# Minibinder mutations against an Anaerovibrio DUF3168 domain-containing protein

Target sequence: MEILKNVISELKQQLKISVYHHYSPNNRDFPNIVYSVISDTPGLHGDDKELNSNITIRLYVITKDGVYYELQKAINNIMVNLGFSRGQSAELTQDSYKVKTLDFKISI

Starting binder: GEHFSFTIRFKGDSEDEILQLMFIFLDYFDLLIDQGKIELAKEFEEYAKQNAHASPEEFERLVKEFYKNN

The two are predicted to dock like this:
């Protein structure tokens, strides 16, 4: 999926952090991003032509010992510049760790 | 979009276990929200609090059982 490759590339290049497809205990570099494609729904029914896709990408932003606000702002700017809009979010903080999910949606 | 935050405290044996538990919780909470099951997601939060002492493997089994039974 071309848009997903662009998202991963832009996040890595602009934020200079690791971007993973799967959570793993070995992902010890903080901050980091885990991504998931939550939905990839055809917008128009067509067997071989002009398919529109409604895509939701969920970013799990994982931080340790720090202010995450600037990172979240940078992520929002990158994703909006790629044509995404914000969806729902959720966050859980324990001690110095935070995991925040950010949903981004696009129709292409 | 809607935003959710929580006060659950997991009792993992290591940094990695705590993060794994946090990830499992958010993943299944968001799944219920995706399905429009807001009230069930609130029940799931309480279920997770009651089981916050489980290992990551046991917690994942418990949350899958919750999802299957609801």
């Amino acid at each position: 999926m071309e848009i997903l490759k662009n998202v991963i590339s832009e996040l890595k290049q602009q934020l200079k952090i690791s971007v993973y497809h799967h959570y793993s205990p070995n992902n010890r570099d903080f901050p980091n991003i885990v991504y998931s494609v939550i939905s990839d729904t055809p917008g128009l029914h067509g067997d071989d032509k002009e398919l529109n896709s409604n895509i939701t990408i969920r970013l799990y932003v994982i931080t340790k010992d720090g202010v995450y606000y600037e990172l979240q702002k940078a992520i929002n700017n990158i994703m909006v510049n790629l044509g995404f809009s914000r969806g729902q979010s959720a966050e859980l903080t324990q001690d110095s760790y935070k995991v925040k999910t950010l949903d981004f949606k696009i129709s292409i | 979009g809607e935003h959710f935050s929580f006060t659950i405290r997991f009792k993992g044996d290591s940094e990695d276990e705590i993060l794994q538990l946090m990830f499992i919780f958010l993943d299944y909470f968001d799944l219920l929200i995706d399905q429009g099951k807001i009230e069930l997601a609130k029940e799931f939060e309480e279920y997770a609090k009651q089981n916050a002492h489980a290992s990551p493997e046991e917690f994942e089994r418990l949350v899958k059982e919750f999802y299957k039974n609801n």

All structures and binding outcomes here are computed predictions, not measurements.

## E2Q, F4Y and E15D

What do E2Q, F4Y and E15D do to the interaction with the target? They are predicted to tighten it, and this variant becomes the current lead.

Binder positions 2 and 4, in a loop and the first strand, keep their backbone hydrogen bonds to the target strand carrying Ser89 and Glu91. In the first helix, the shorter Asp15 still touches target Tyr97 but loses the salt bridge to target Lys64. These contacts do not explain the gain.

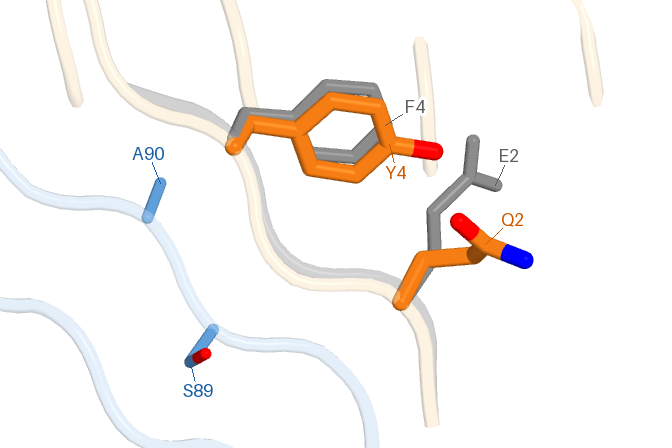
F4Y and E2Q near target Ser89 and Ala90, with old side chains gray, new ones orange and target residues blue. Each close-up shows one of several predicted models, with close polar atoms joined by dashes; the text counts only contacts that most of the models share.

## D30M and F44L

How is binding affected by D30M and F44L? Positively, in the prediction, and both mutations carry forward.

On the first helix, Met30 gives up aspartate's salt bridge to target Arg58 and hydrogen bond to target Thr101, but still lies against Arg58. Methionine may suit the hydrocarbon stem of that arginine. Position 44, in the second helix, stays off the target, though its contribution cannot be excluded.

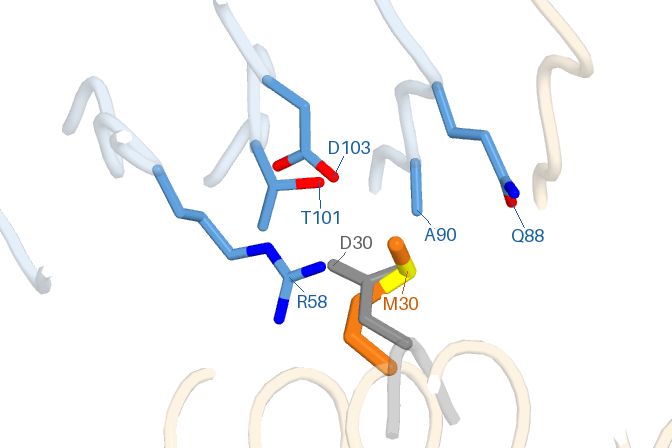
D30M among target Arg58, Thr101 and Asp103.

## Y4Q and F23L

Is the Y4Q, F23L variant an improvement over the current lead? No, it is a predicted step backward.

Gln4 preserves the strand pairing. On the first helix, Leu23 still meets target Tyr23 and Tyr60 but exchanges target Val34 for Ile62. Binder Asp16 also loses its salt bridge to target Arg28. Either lost ring could matter.

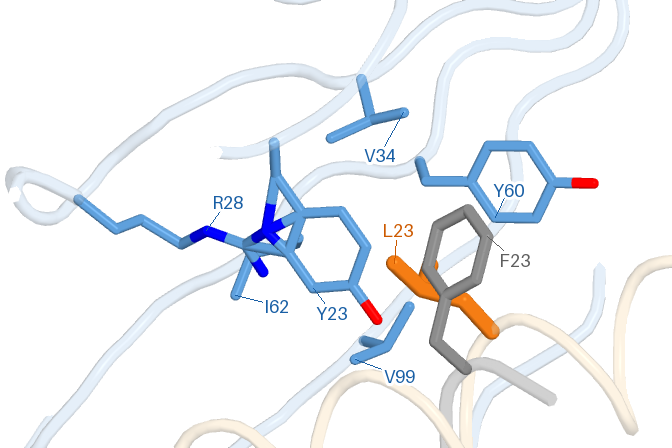
F23L with target Tyr23, Val34, Tyr60 and Ile62.

## D15E and L31K

What do D15E and L31K do to the interaction? They tighten the modelled interaction, and both join the current lead.

The restored Glu15 hydrogen-bonds to and rests on target Tyr97, as aspartate did. Helix position 31 has no lasting target contact before or after. Binder Met22 gains contacts with target Tyr97 and Lys98, and binder Asp34 with target Ile38, so the helix may sit more snugly.

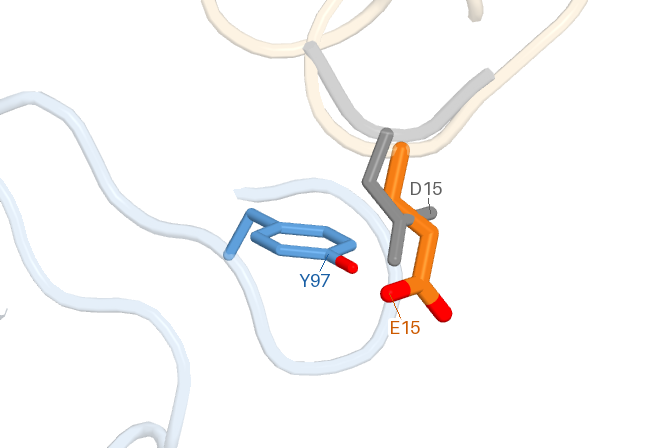
D15E beside target Tyr97.

## Y4N and M30S

How is binding affected by Y4N and M30S? Very negatively, by prediction.

Asn4 keeps the backbone pairing but loses both the contact with target Ala90 and a hydrogen bond that Tyr4 makes to target Gln88 in the current lead. Ser30 still touches target Arg58. Both replacements are small and polar, and probably bury less surface.

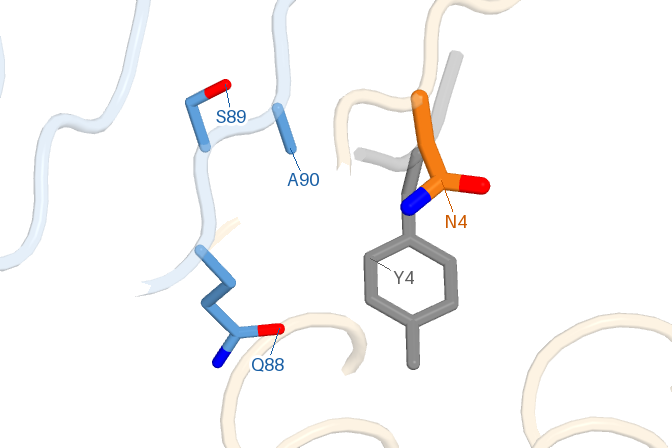
Y4N near target Gln88, Ser89 and Ala90.

## Y4F and R9T

Does the Y4F, R9T variant improve on the current lead? No, computed binding weakens.

Phe4 still covers target Ala90 but lacks the hydroxyl to bond with target Gln88. In the loop after the strand, Arg9 lies along target Gln94 and forms a salt bridge with target Asp95. Short, uncharged Thr9 only grazes Gln94. Either loss could contribute.

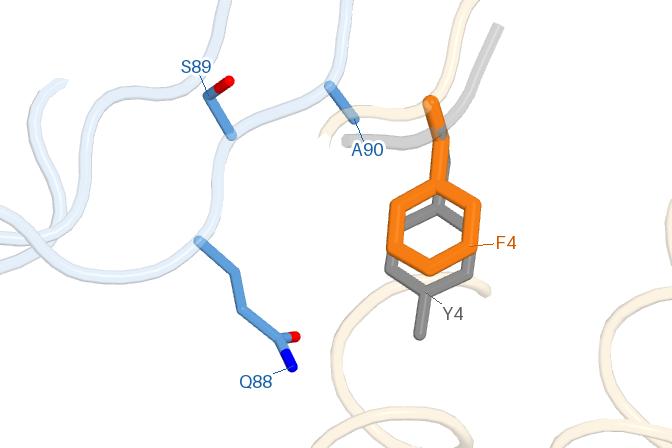
Y4F near target Gln88, Ser89 and Ala90.

## Q2G, F6M and R9N

What do Q2G, F6M and R9N do to the interaction? They are expected to loosen it.

Gly2 keeps the backbone bond to target Ser89. In the strand, Met6 replaces phenylalanine's packing on target Ala90, Glu91 and Leu92 with backbone bonds to Glu91 and Thr93. Asn9, like threonine, loses the salt bridge to target Asp95, a shared feature of both setbacks.

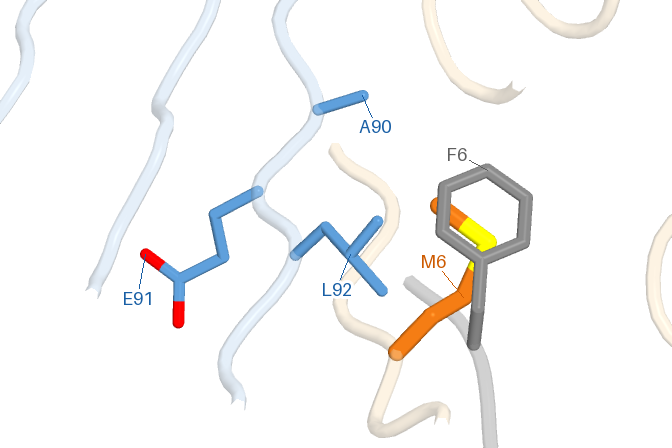
F6M beside target Ala90, Glu91 and Leu92.

## Y4L, F10Q and E15R

How is binding affected by Y4L, F10Q and E15R? The predicted effect is strongly negative.

The binder strand slips, with Leu4 pairing to target Glu91 and Thr93 instead of Ser89 and Glu91. Loop residue Gln10 loses the backbone bond Phe10 makes to target Gln94. Arg15 gains contacts but brings its positive charge near target Arg28, where repulsion is plausible.

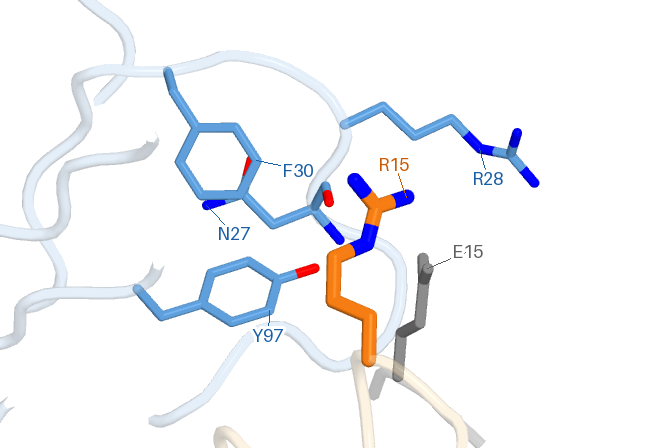
E15R with target Asn27, Arg28, Phe30 and Tyr97, the old binder overlaid on the new pose.

## F6Y and F23H

Is the F6Y, F23H variant an improvement? No, it falls behind in predicted binding.

Tyr6 trades side-chain packing for backbone bonds to target Glu91 and Thr93. His23 keeps target Tyr60 but loses target Tyr23 and Val34. Its smaller, more polar ring probably suits this hydrophobic patch less well.

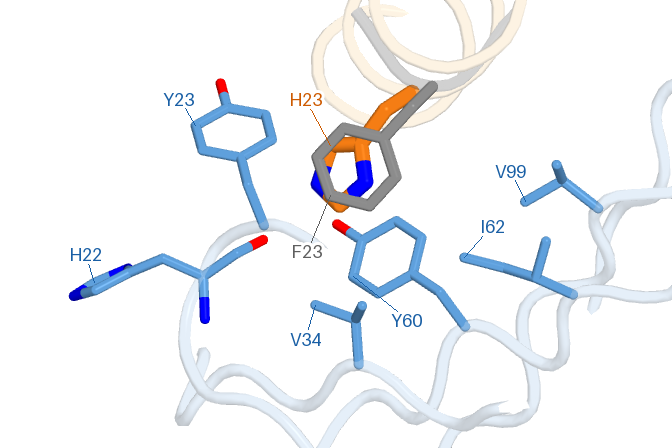
F23H with target Tyr23, Val34 and Tyr60.

## L26S and M30R

What do L26S and M30R do to the interaction? They loosen it sharply in the model.

Leu26, on the first helix, packs against target Ala90, Leu92 and Val99, whereas serine hardly reaches that surface. Arg30 gains a hydrogen bond to target Gln88 and a salt bridge to target Asp103, but approaches the like-charged target Arg58. Lost hydrophobic packing and repulsion may both outweigh the new bonds.

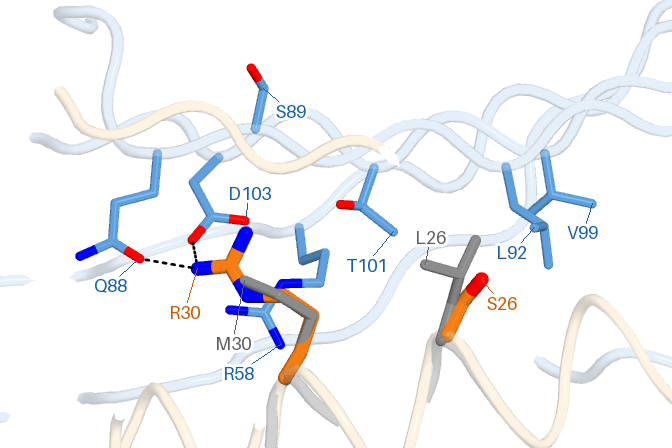
M30R and L26S with target Arg58, Leu92, Val99 and Asp103.

## Q2G, F6M and F23I

How is binding affected by Q2G, F6M and F23I? Hardly at all, by prediction, so the current lead stays.

Gly2 and Met6 make the same backbone bonds as before. Ile23 loses target Val34 but keeps target Tyr23 and Tyr60, so a ring appears dispensable here. The tolerance of Q2G and F6M also points toward R9N as the earlier liability.

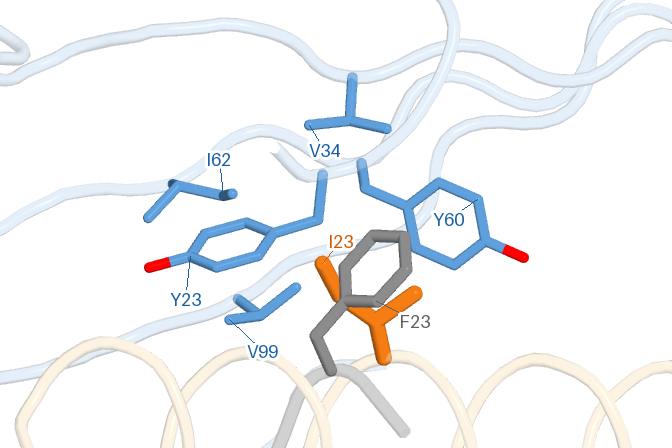
F23I with target Tyr23, Val34 and Tyr60.

## Q2E, Y4F and Q20M

Does the Q2E, Y4F, Q20M variant beat the current lead? No, it is predicted to be on par and is not adopted.

Glu2 and Phe4 maintain the strand pairing, without the bond to target Gln88. On the first helix, Met20 loses a backbone bond to target Tyr23 but packs against it and target Pro25. Tyr4's hydroxyl seems optional, which casts suspicion on R9T in the earlier Y4F variant.

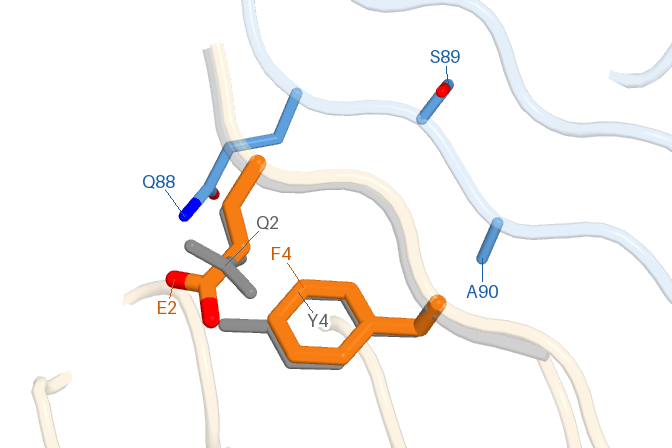
Y4F and Q2E near target Gln88, Ser89 and Ala90.

## Y4R, E15W and L26F

What do Y4R, E15W and L26F do to the interaction? They are predicted to loosen it greatly.

Arg4 loses target Gln88 and Ala90. Trp15 lies against target Phe30 and Tyr97 but forfeits the hydrogen bond to Tyr97. Phe26 touches more target residues than leucine, including Tyr60, while binder Leu19 and Met22 each lose contact. The added bulk may unseat the helix, though no mutation is isolated.

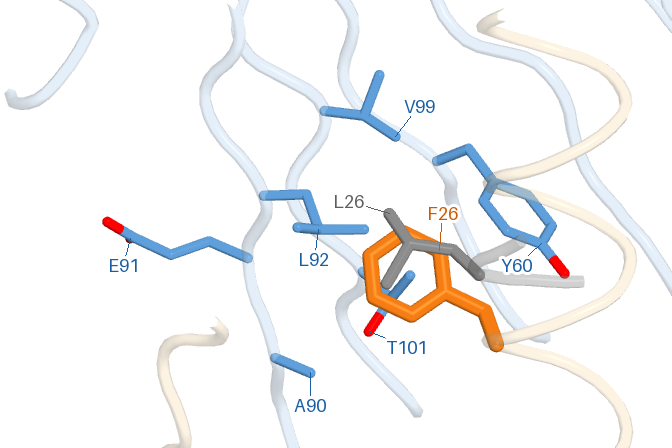
L26F among target Tyr60, Ala90, Leu92 and Val99.

## S5R and L19E

How is binding affected by S5R and L19E? Computed binding suffers badly.

Strand position 5 only brushes target Glu91 with either residue. On the first helix, Leu19 nestles against target Phe30 and Tyr97. Glutamate loses Phe30 while forming a salt bridge with target Arg28, which probably cannot repay the cost of placing a charge among aromatic rings.

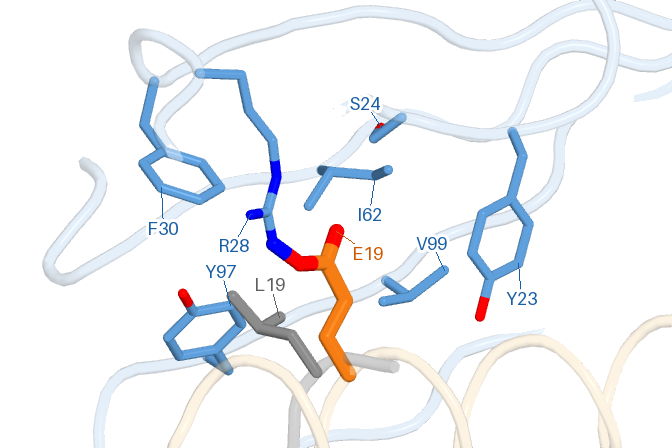
L19E with target Arg28, Phe30 and Tyr97.

## Y4A and D34L

Is the Y4A, D34L variant an improvement? No, it is a large predicted step backward.

Ala4 keeps the backbone bonds but loses target Gln88 and Ala90. On the first helix, Leu34 gives up aspartate's salt bridge to target Arg58 and barely reaches target Ile38. With position 30 already neutral, that acid may be especially valuable, although the missing ring could also explain the drop.

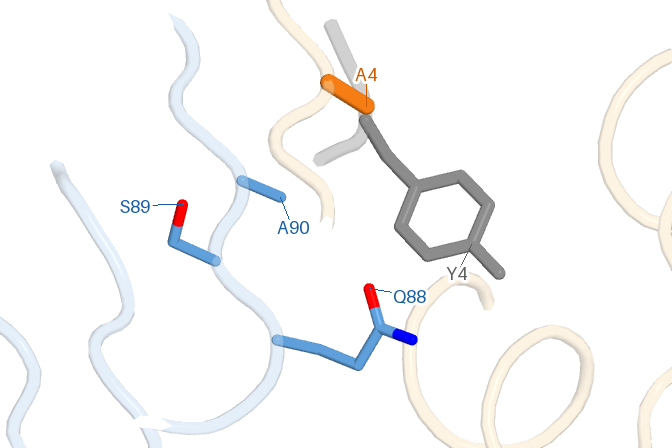
Y4A near target Gln88, Ser89 and Ala90.

## D27E and L32F

What do D27E and L32F do to the interaction? They tighten it in the prediction, and both are kept.

On the first helix, Glu27 loses aspartate's hydrogen bond to target Tyr60, and position 32 has no lasting target contact with either residue. The contacts leave this gain unexplained.

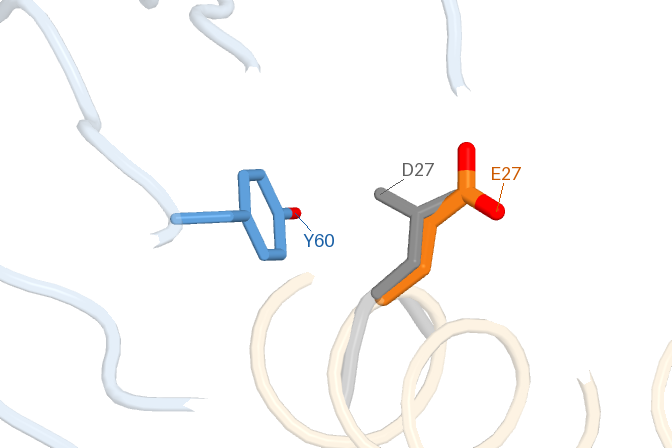
D27E beside target Tyr60.

## What the predictions favor

The best design carries E2Q, F4Y, D27E, D30M, L31K, L32F and F44L, and is predicted to bind far better than the starting binder.

Final binder: GQHYSFTIRFKGDSEDEILQLMFIFLEYFMKFIDQGKIELAKELEEYAKQNAHASPEEFERLVKEFYKNN

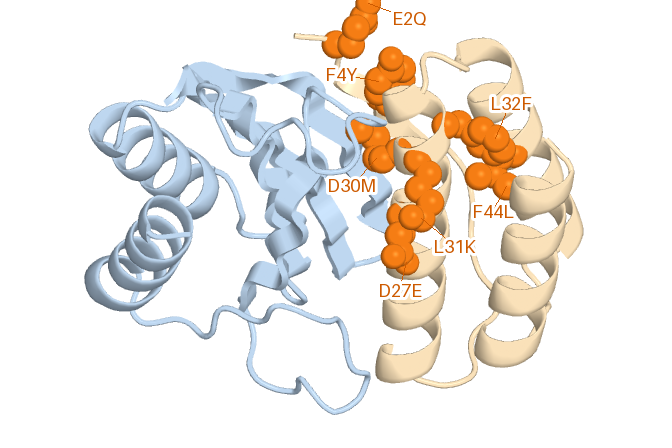
The final complex, with the target pale blue, the binder pale orange and side chains that differ from the start as orange spheres.

The predictions favor a binder strand paired with target Ser89 and Glu91, with tyrosine or phenylalanine at position 4 over target Ala90. Positions 2 and 6 appear more forgiving.

Beside it, they favor a hydrophobic helix face: Leu19 against target Phe30 and Tyr97, Met22 and Leu26 against target Leu92 and Val99, phenylalanine or isoleucine at 23 against target Tyr23 and Tyr60, and Met30 along target Arg58. Complementary charges frame this face, with binder Arg9, Glu15, Asp16 and Asp34 meeting target Asp95, Lys64, Arg28 and Arg58, respectively.

Because mutations come in groups, individual preferences remain inferences. The predictions argue against nonaromatic residues at 4, polar residues in the hydrophobic face, extra bulk at 26, positive charges near target Arg28 or Arg58, and removing binder Arg9 or Asp34.